# Redesigning a nanobody against a Lactobacillaceae tautomerase family protein

The target is a tautomerase family protein from Lactobacillaceae. The site of interest consists of two helical stretches and a loop that follows the first. The binder is a 125-residue nanobody, with three binding loops called CDR1, CDR2 and CDR3. All structures and binding outcomes here are computed predictions, not measurements.

Target sequence: MPLMRIDVIKGHDEKYLQALLDTSYQVLLNTFGVPDGDRYQIITQHEPFEMNILDAGLGIERSKDVVVFQITTRSRNVTQKRAFYEQLANGLKERIGLDPKDLMVSLSTNGDSDWSFGYGKAQFVDGPLH

Starting nanobody: QVQLQESGGGLVQAGGSLRLSCAASGRTSSGLPTGWFRQAPGKEREFVAAISWSGVNTKYVDSVKGRFTISRDNSKNTVYLEMNSLKPEDTAVYYCGAGLLFDPKRVRESDFKYWGQGTQVTVSS

Numbering runs sequentially along each chain, with no antibody scheme, and substitutions are always in the binder. At the start, CDR1 touches the target's Asn30 and Gln87, CDR2 lies along the target's Asn30 to Asp36, and CDR3 reaches both helices. Each design is built from the best design so far and compared with it.

## Aspartate 103 to leucine and proline 104 to isoleucine

According to the prediction, these substitutions make the binder worse at holding the target. Originally, Asp103 rests on the target's Gln26, and Pro104 on its Leu29 and Asp36. The variant has no reliable pose, so its contacts are unknown. Losing proline's rigid ring may loosen CDR3, but the two effects cannot be separated. The starting design stays.

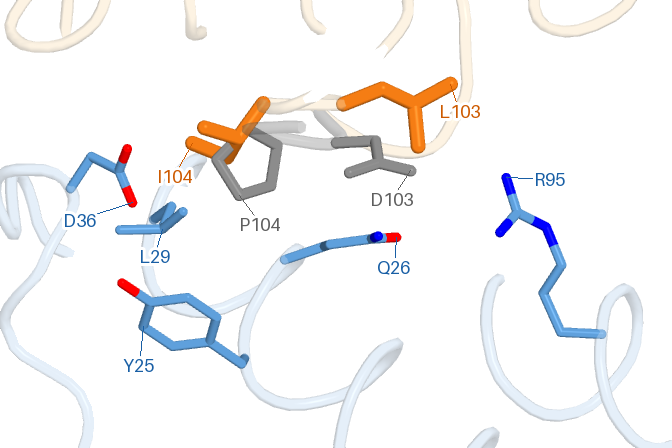
Proline 104 to isoleucine and aspartate 103 to leucine near target Gln26, Leu29 and Asp36, with old side chains gray, new ones orange and target residues blue. In every panel, a dashed line is a polar contact in that particular model; a bond that most other predictions lack is treated as absent in the text.

## Leucine 32 to phenylalanine, serine 54 to threonine and leucine 100 to tyrosine

The binder with these substitutions is predicted to outbind the starting design. Tyr100 lies against the target's Gln87 and Asn90, whereas leucine leaned on Glu94. A ring tipped with a hydroxyl plausibly suits that polar helix face. Thr54 trades a backbone hydrogen bond with target Asn30 for packing on Gly33, while position 32 still only grazes the target. The binder's Phe102 and Asp103 also gain hydrogen bonds to target Gln26. All three substitutions carry forward and share the credit.

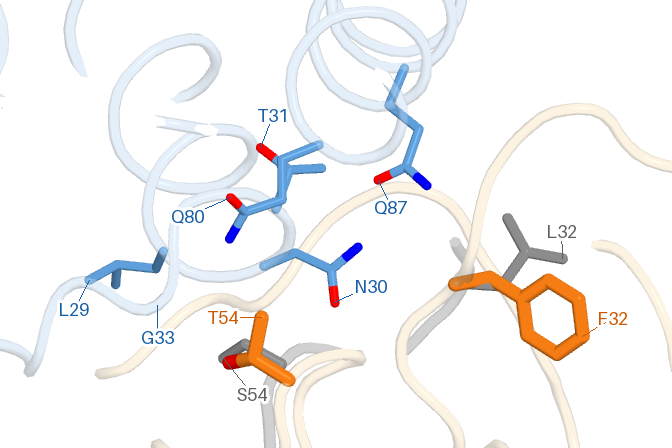
Serine 54 to threonine and leucine 32 to phenylalanine, with target Asn30, Gly33 and Gln87.

## Valine 56 to glutamate, tyrosine 100 to leucine and arginine 108 to serine

Predicted binding after these substitutions is greatly reduced. Leu100 returns to the target's Glu94, giving up Gln87 and Asn90, and the new hydrogen bonds to target Gln26 vanish. Glu56 covers target Gly33 and Pro35 as valine does. Ser108 removes a positive charge near target Arg95, but any relief is apparently outweighed. None is kept.

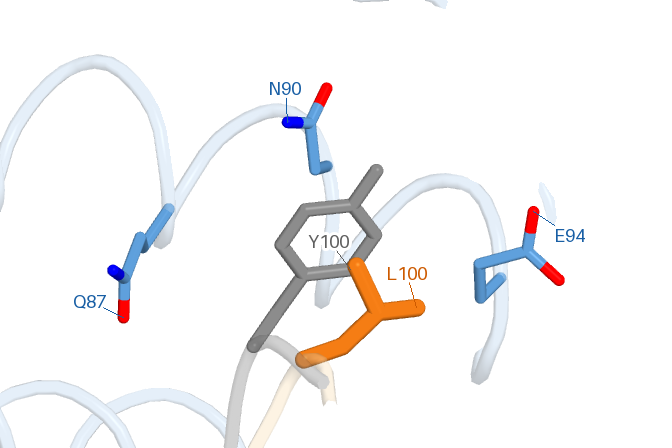
Tyrosine 100 to leucine, with target Gln87, Asn90 and Glu94.

## Phenylalanine 102 to glutamine

If we introduce glutamine at 102, we can expect much looser binding. Phe102 packs against the target's Asn30 and forms a backbone hydrogen bond with its Gln26, while the variant cannot be placed with confidence. Glutamine has the same backbone groups, which suggests that the aromatic ring helps seat this loop. Phenylalanine stays.

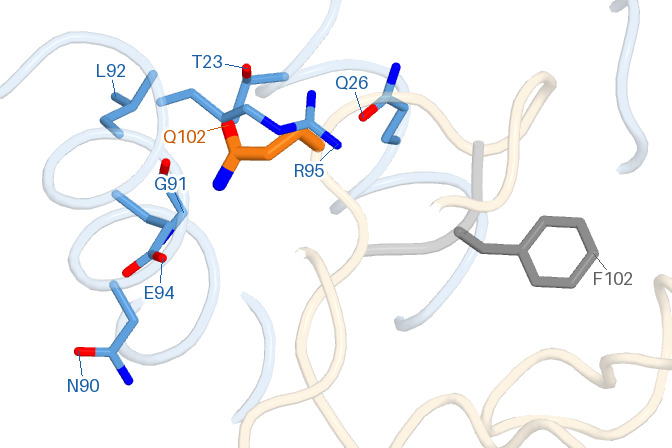
Phenylalanine 102 to glutamine, laid onto the earlier design's pose, with target residues including Gln26, Glu94 and Arg95.

## Serine 52 to threonine

Threonine at 52 is a probable improvement in modelled binding. Serine only brushes the target's Leu29 and Asn30, whereas threonine packs against Asn30, perhaps because its extra methyl group fills a small gap. The gain comes even though CDR3 loses hydrogen bonds and some packing at target Gln26. Thr52 carries forward.

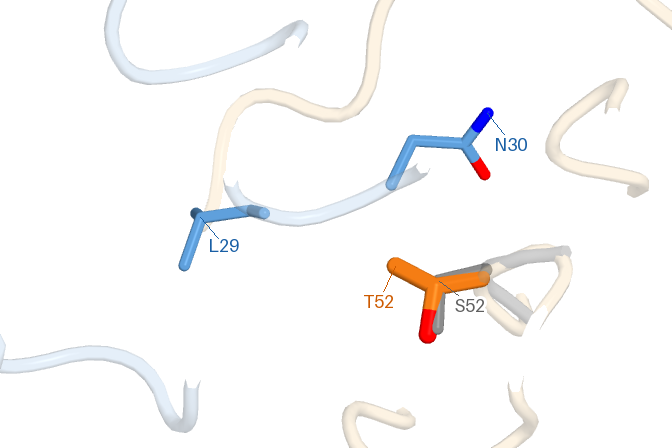
Serine 52 to threonine, with target Leu29 and Asn30.

## Valine 56 to glutamine and aspartate 103 to glycine

The prediction is that this pair makes the binder far worse at holding the target. Gln56 keeps the target's Gly33 but loses Pro35, and Gly103 has no side chain to lay on target Gln26. The binder's Pro104 also leaves target Leu29 and Asp36, and its Lys113 loses a salt bridge to target Glu94. Glycine's flexibility could be unsettling CDR3. Neither substitution is kept.

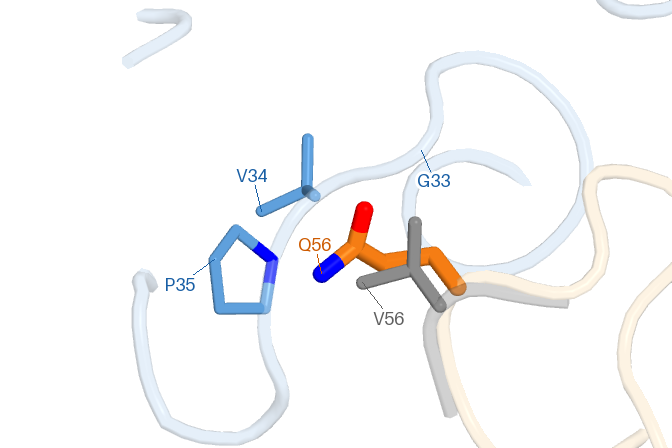
Valine 56 to glutamine, with target Gly33, Val34 and Pro35.

## Glycine 31 to methionine and phenylalanine 102 to leucine

With these substitutions, the binder is predicted to underperform the best design so far. Met31 preserves glycine's backbone hydrogen bonds to the target's Asn30 and Gln87 and adds packing on Ala83. Position 102 goes from skimming target Gln26 and Leu29 to skimming only Gln26. These contacts do little to explain the decline, and both substitutions are dropped.

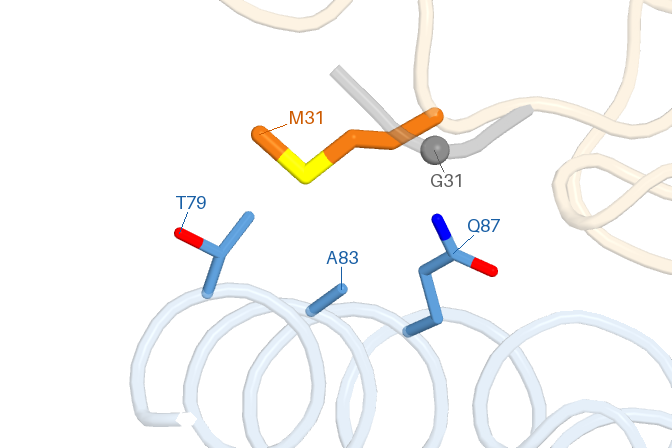
Glycine 31 to methionine, with target Thr79, Ala83 and Gln87.

## Serine 29 to asparagine and proline 33 to alanine

Modelled binding after this pair is improved. Position 29 has no lasting contact either way. Pro33 packs on the target's Asn30, whereas Ala33 hydrogen-bonds to it through the backbone, possibly using the amide hydrogen that proline lacks. The binder's Tyr100 also gains a backbone bond to that asparagine, and Leu101 settles on target Gln26 and Val27. Both substitutions carry forward, with neither tested alone.

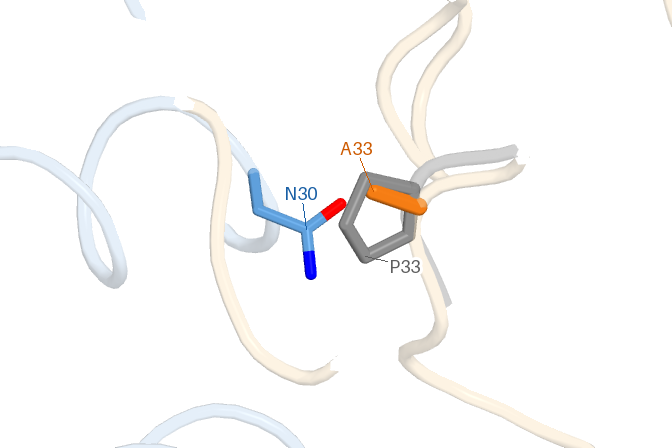
Proline 33 to alanine, with target Asn30.

## Threonine 28 to aspartate, phenylalanine 32 to valine and tyrosine 100 to phenylalanine

If we introduce all three, the model shows looser binding. Asp28 brings a negative charge near the target's Glu86, where threonine makes no steady contact. Val32 loses the packing on target Gln87 that Phe32 has by now acquired. Phe100, lacking the hydroxyl, keeps Gln87 but leaves target Asn90 and Glu94. Any of these could contribute, and none is kept.

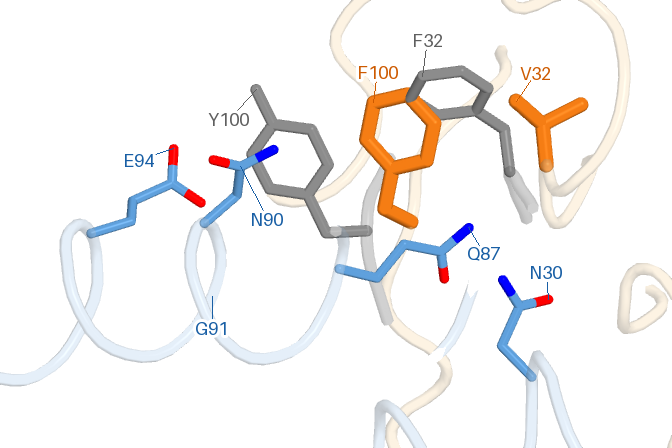
Tyrosine 100 to phenylalanine and phenylalanine 32 to valine, with target Asn30, Gln87, Asn90 and Glu94.

## Phenylalanine 102 to leucine

Leucine at 102, now on its own, is a probable impairment of predicted binding. Phe102 again has its backbone hydrogen bond to the target's Gln26, but leucine hardly reaches that residue. The binder's Leu101 shifts from target Gln26 and Val27 to Thr23 and Gly91, and Tyr100 loses its bond to target Asn30. Hydrophobicity alone seems insufficient at 102, and a broad ring may hold the neighbors in position. Phenylalanine stays.

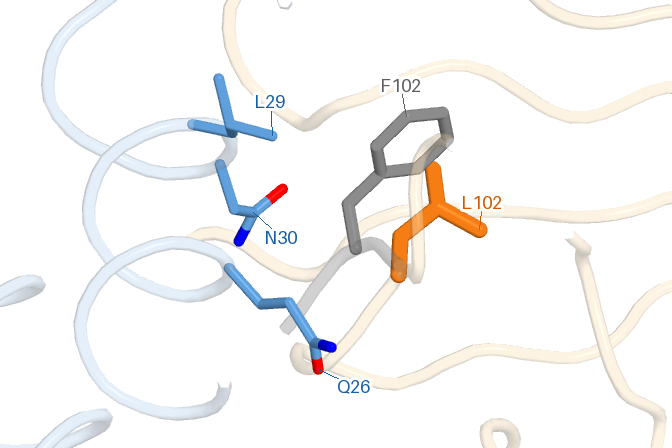
Phenylalanine 102 to leucine, with target Gln26, Leu29 and Asn30.

## Glycine 31 to methionine and asparagine 57 to threonine

According to the prediction, these substitutions leave the binder much worse at holding the target. No dependable pose emerges. Met31 kept its backbone bonds in an earlier design, so suspicion falls on position 57. Asn57 hydrogen-bonds to the backbone of the target's Val34 and Asp36, which the shorter threonine may be unable to reach. Neither is kept.

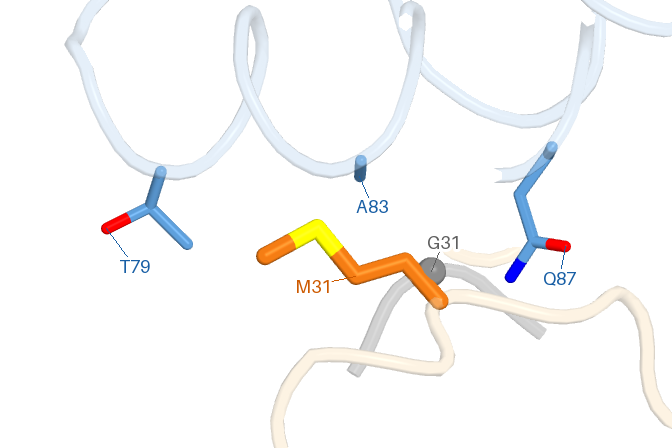
Glycine 31 to methionine, laid onto the earlier design's pose, with target Thr79, Ala83 and Gln87.

## Glycine 31 to leucine and leucine 101 to isoleucine

This binder is expected to underperform the best design so far. Leu31 retains the backbone bonds and adds packing on the target's Thr79 and Ala83. Ile101 keeps target Gln26 and Arg95 but loses Val27, and the binder's Tyr100 loses its bond to target Asn30. Isoleucine branches closer to the backbone and may fit less well, though bulk at 31 could also be responsible. Both are dropped.

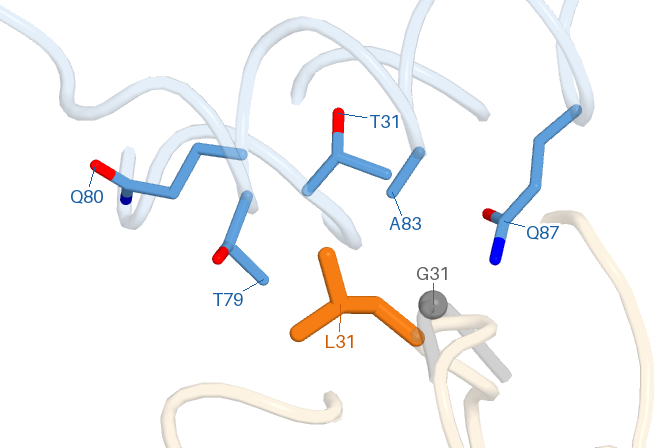
Glycine 31 to leucine, with target Thr79, Ala83 and Gln87.

## Glycine 99 to leucine

Predicted binding with leucine at 99 is about unchanged. Glycine grazes the target's Asn30, and leucine finds no regular partner. The binder's Leu101 moves from target Gln26 and Val27 to Gly91, and Tyr100 loses its bond to target Asn30. The same losses accompanied leucine at 102, so they may not explain that earlier decline. Glycine stays.

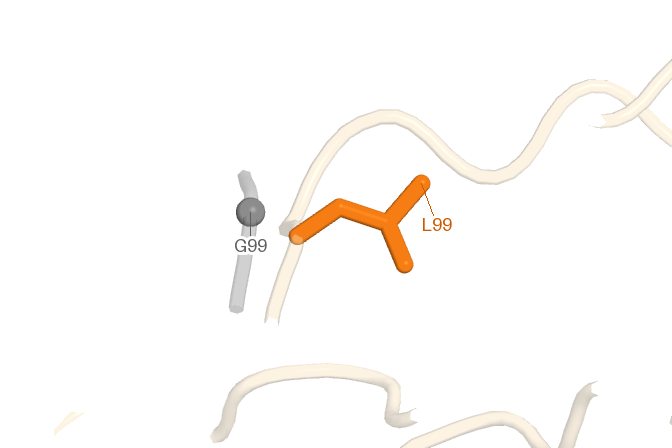
Glycine 99 to leucine, with no target residue close enough to be drawn.

## Valine 56 to leucine and aspartate 103 to asparagine

If we introduce this pair, we can expect looser binding. Leu56 adds the target's Val34 to valine's contacts with Gly33 and Pro35. Asn103 still rests on target Gln26 but lacks the hydrogen bond that Asp103 makes in the best design so far. A charged carboxylate may be the better partner for that glutamine. Neither substitution is kept.

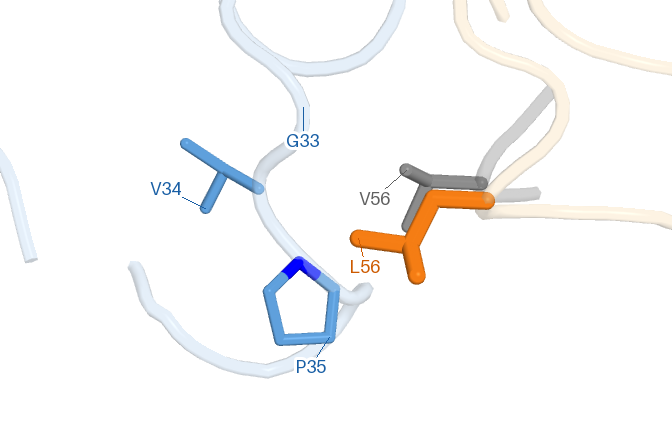
Valine 56 to leucine, with target Gly33, Val34 and Pro35.

## Phenylalanine 32 to threonine and threonine 54 to asparagine

Together, these are a probable large impairment of predicted binding. The binder's Phe32 packs on target Gln87, and its Thr54 on target Thr31 and Gly33. Changing both disturbs two binding loops at once, and the model finds no trustworthy pose to show which matters more. Both are dropped.

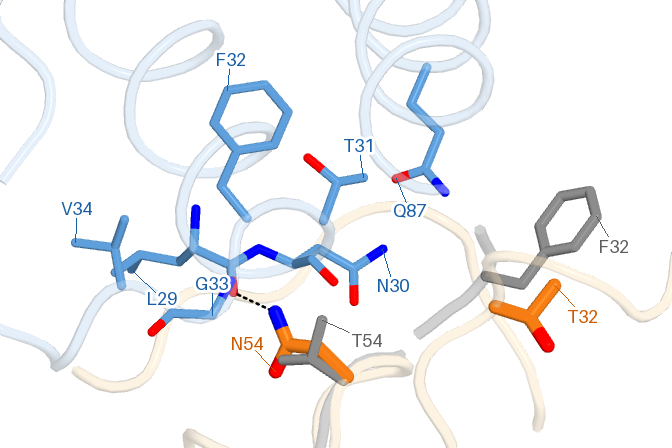
Threonine 54 to asparagine and phenylalanine 32 to threonine, with target Thr31, Gly33 and Gln87.

## Valine 56 to glutamate

According to the prediction, glutamate at 56 alone makes the binder no better or worse at holding the target. It keeps the target's Gly33 and Pro35 and adds Val34, presumably packing through its carbon stem. This tolerance suggests that the earlier large loss involving Glu56 came from the changes at 100 or 108. Valine stays.

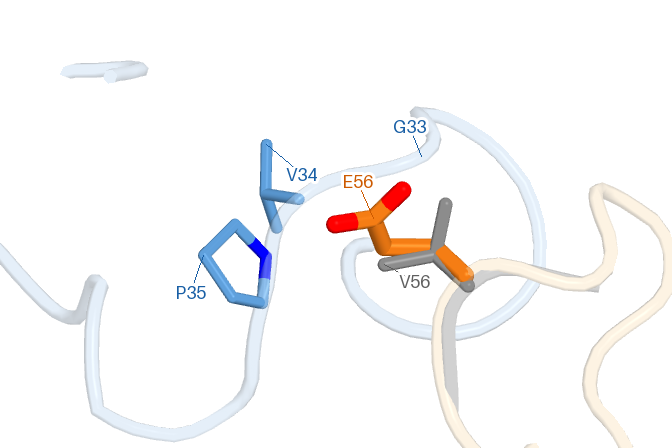
Valine 56 to glutamate, with target Gly33, Val34 and Pro35.

## Alanine 33 to methionine and phenylalanine 102 to tryptophan

The binder with this pair is predicted to outbind the best design so far. Met33 keeps alanine's backbone bond to the target's Asn30. Trp102 keeps the backbone bond to target Gln26, packs on Leu29 and hydrogen-bonds to Asp36, plausibly through its ring NH. The binder's Asn57 gains further contact with that aspartate, and Tyr100 trades its bond to target Asn30 for one to Glu94, while Asp103 loses its bond to target Gln26. Tryptophan offers the clearer explanation but is not tested alone. Both carry forward.

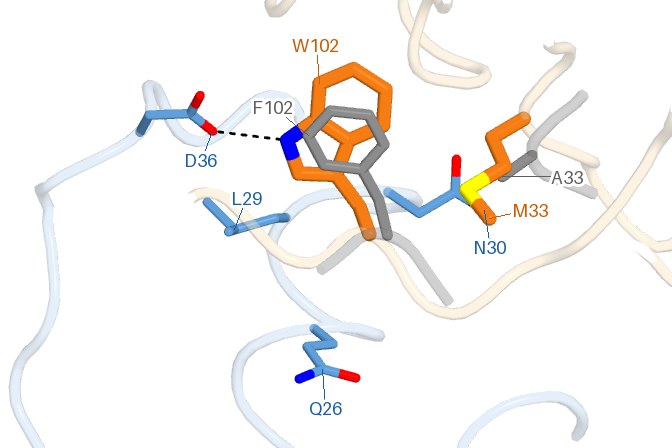
Phenylalanine 102 to tryptophan and alanine 33 to methionine, with target Gln26, Leu29, Asn30 and Asp36.

## Asparagine 57 to glutamate and arginine 108 to asparagine

Modelled binding after these substitutions is reduced. Glu57 still packs on the target's Pro35 and Asp36 and bonds to the Asp36 backbone, but loses the other hydrogen bonds to Val34 and Asp36. Its carboxylate cannot donate hydrogen bonds as an amide does, and may repel the aspartate. Asn108 removes the like charge near target Arg95 but finds no partner. Neither is kept.

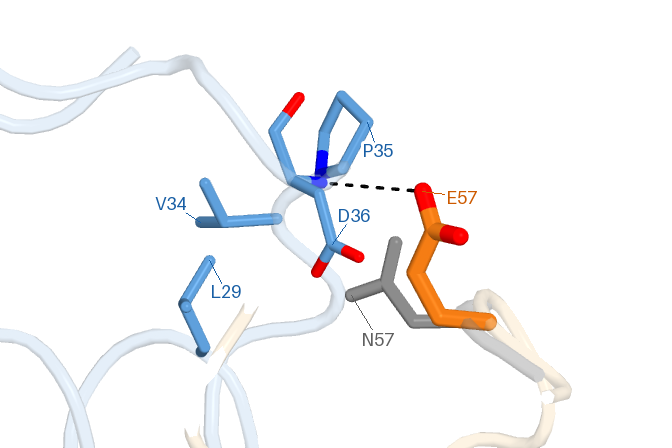
Asparagine 57 to glutamate, with target Val34, Pro35 and Asp36.

## The final design

The best design overall carries Asn29, Phe32, Met33, Thr52, Thr54, Tyr100 and Trp102. It is predicted to bind far better than the starting nanobody, with a confidently modelled interface.

Final nanobody: QVQLQESGGGLVQAGGSLRLSCAASGRTNSGFMTGWFRQAPGKEREFVAAITWTGVNTKYVDSVKGRFTISRDNSKNTVYLEMNSLKPEDTAVYYCGAGYLWDPKRVRESDFKYWGQGTQVTVSS

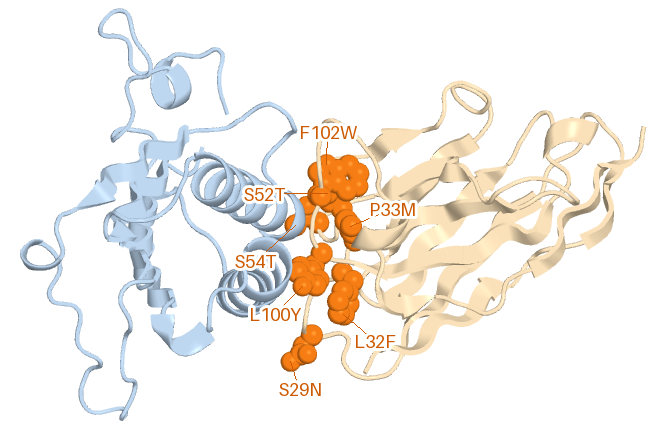
The whole final complex, with the target pale blue, the binder pale orange and side chains that differ from the start as orange spheres.

## What this target wants from a binder

The predictions favor a binder that surrounds the target's Asn30, with backbone hydrogen bonds from positions 31, 33 and 53 and packing from threonine at 52. Along the target's loop, they favor a compact threonine at 54 and an asparagine at 57, whose amide suits Val34 and Asp36. The binder's Trp53, never varied, packs across both helices.

In CDR3, they favor a large aromatic at 102, with tryptophan reaching target Leu29 and Asp36, and tyrosine at 100 along target Gln87 to Glu94. The binder's Leu101, Asp103 and Pro104 appear worth preserving, although their replacements are never tested alone. Salt bridges complete the interface, joining binder Arg27, Asp111 and Lys113 to target Glu86, Arg95 and Glu94, respectively.

The clearest thing to avoid is glutamine or leucine at 102. On evidence from combined substitutions, the predictions also disfavor bulk at 31, small residues at 32, replacing Asn57, and an acid near target Glu86. Glutamate at 56 and leucine at 99 are tolerated without predicted gain, and no design that replaces Arg108 improves, despite its like charge near target Arg95.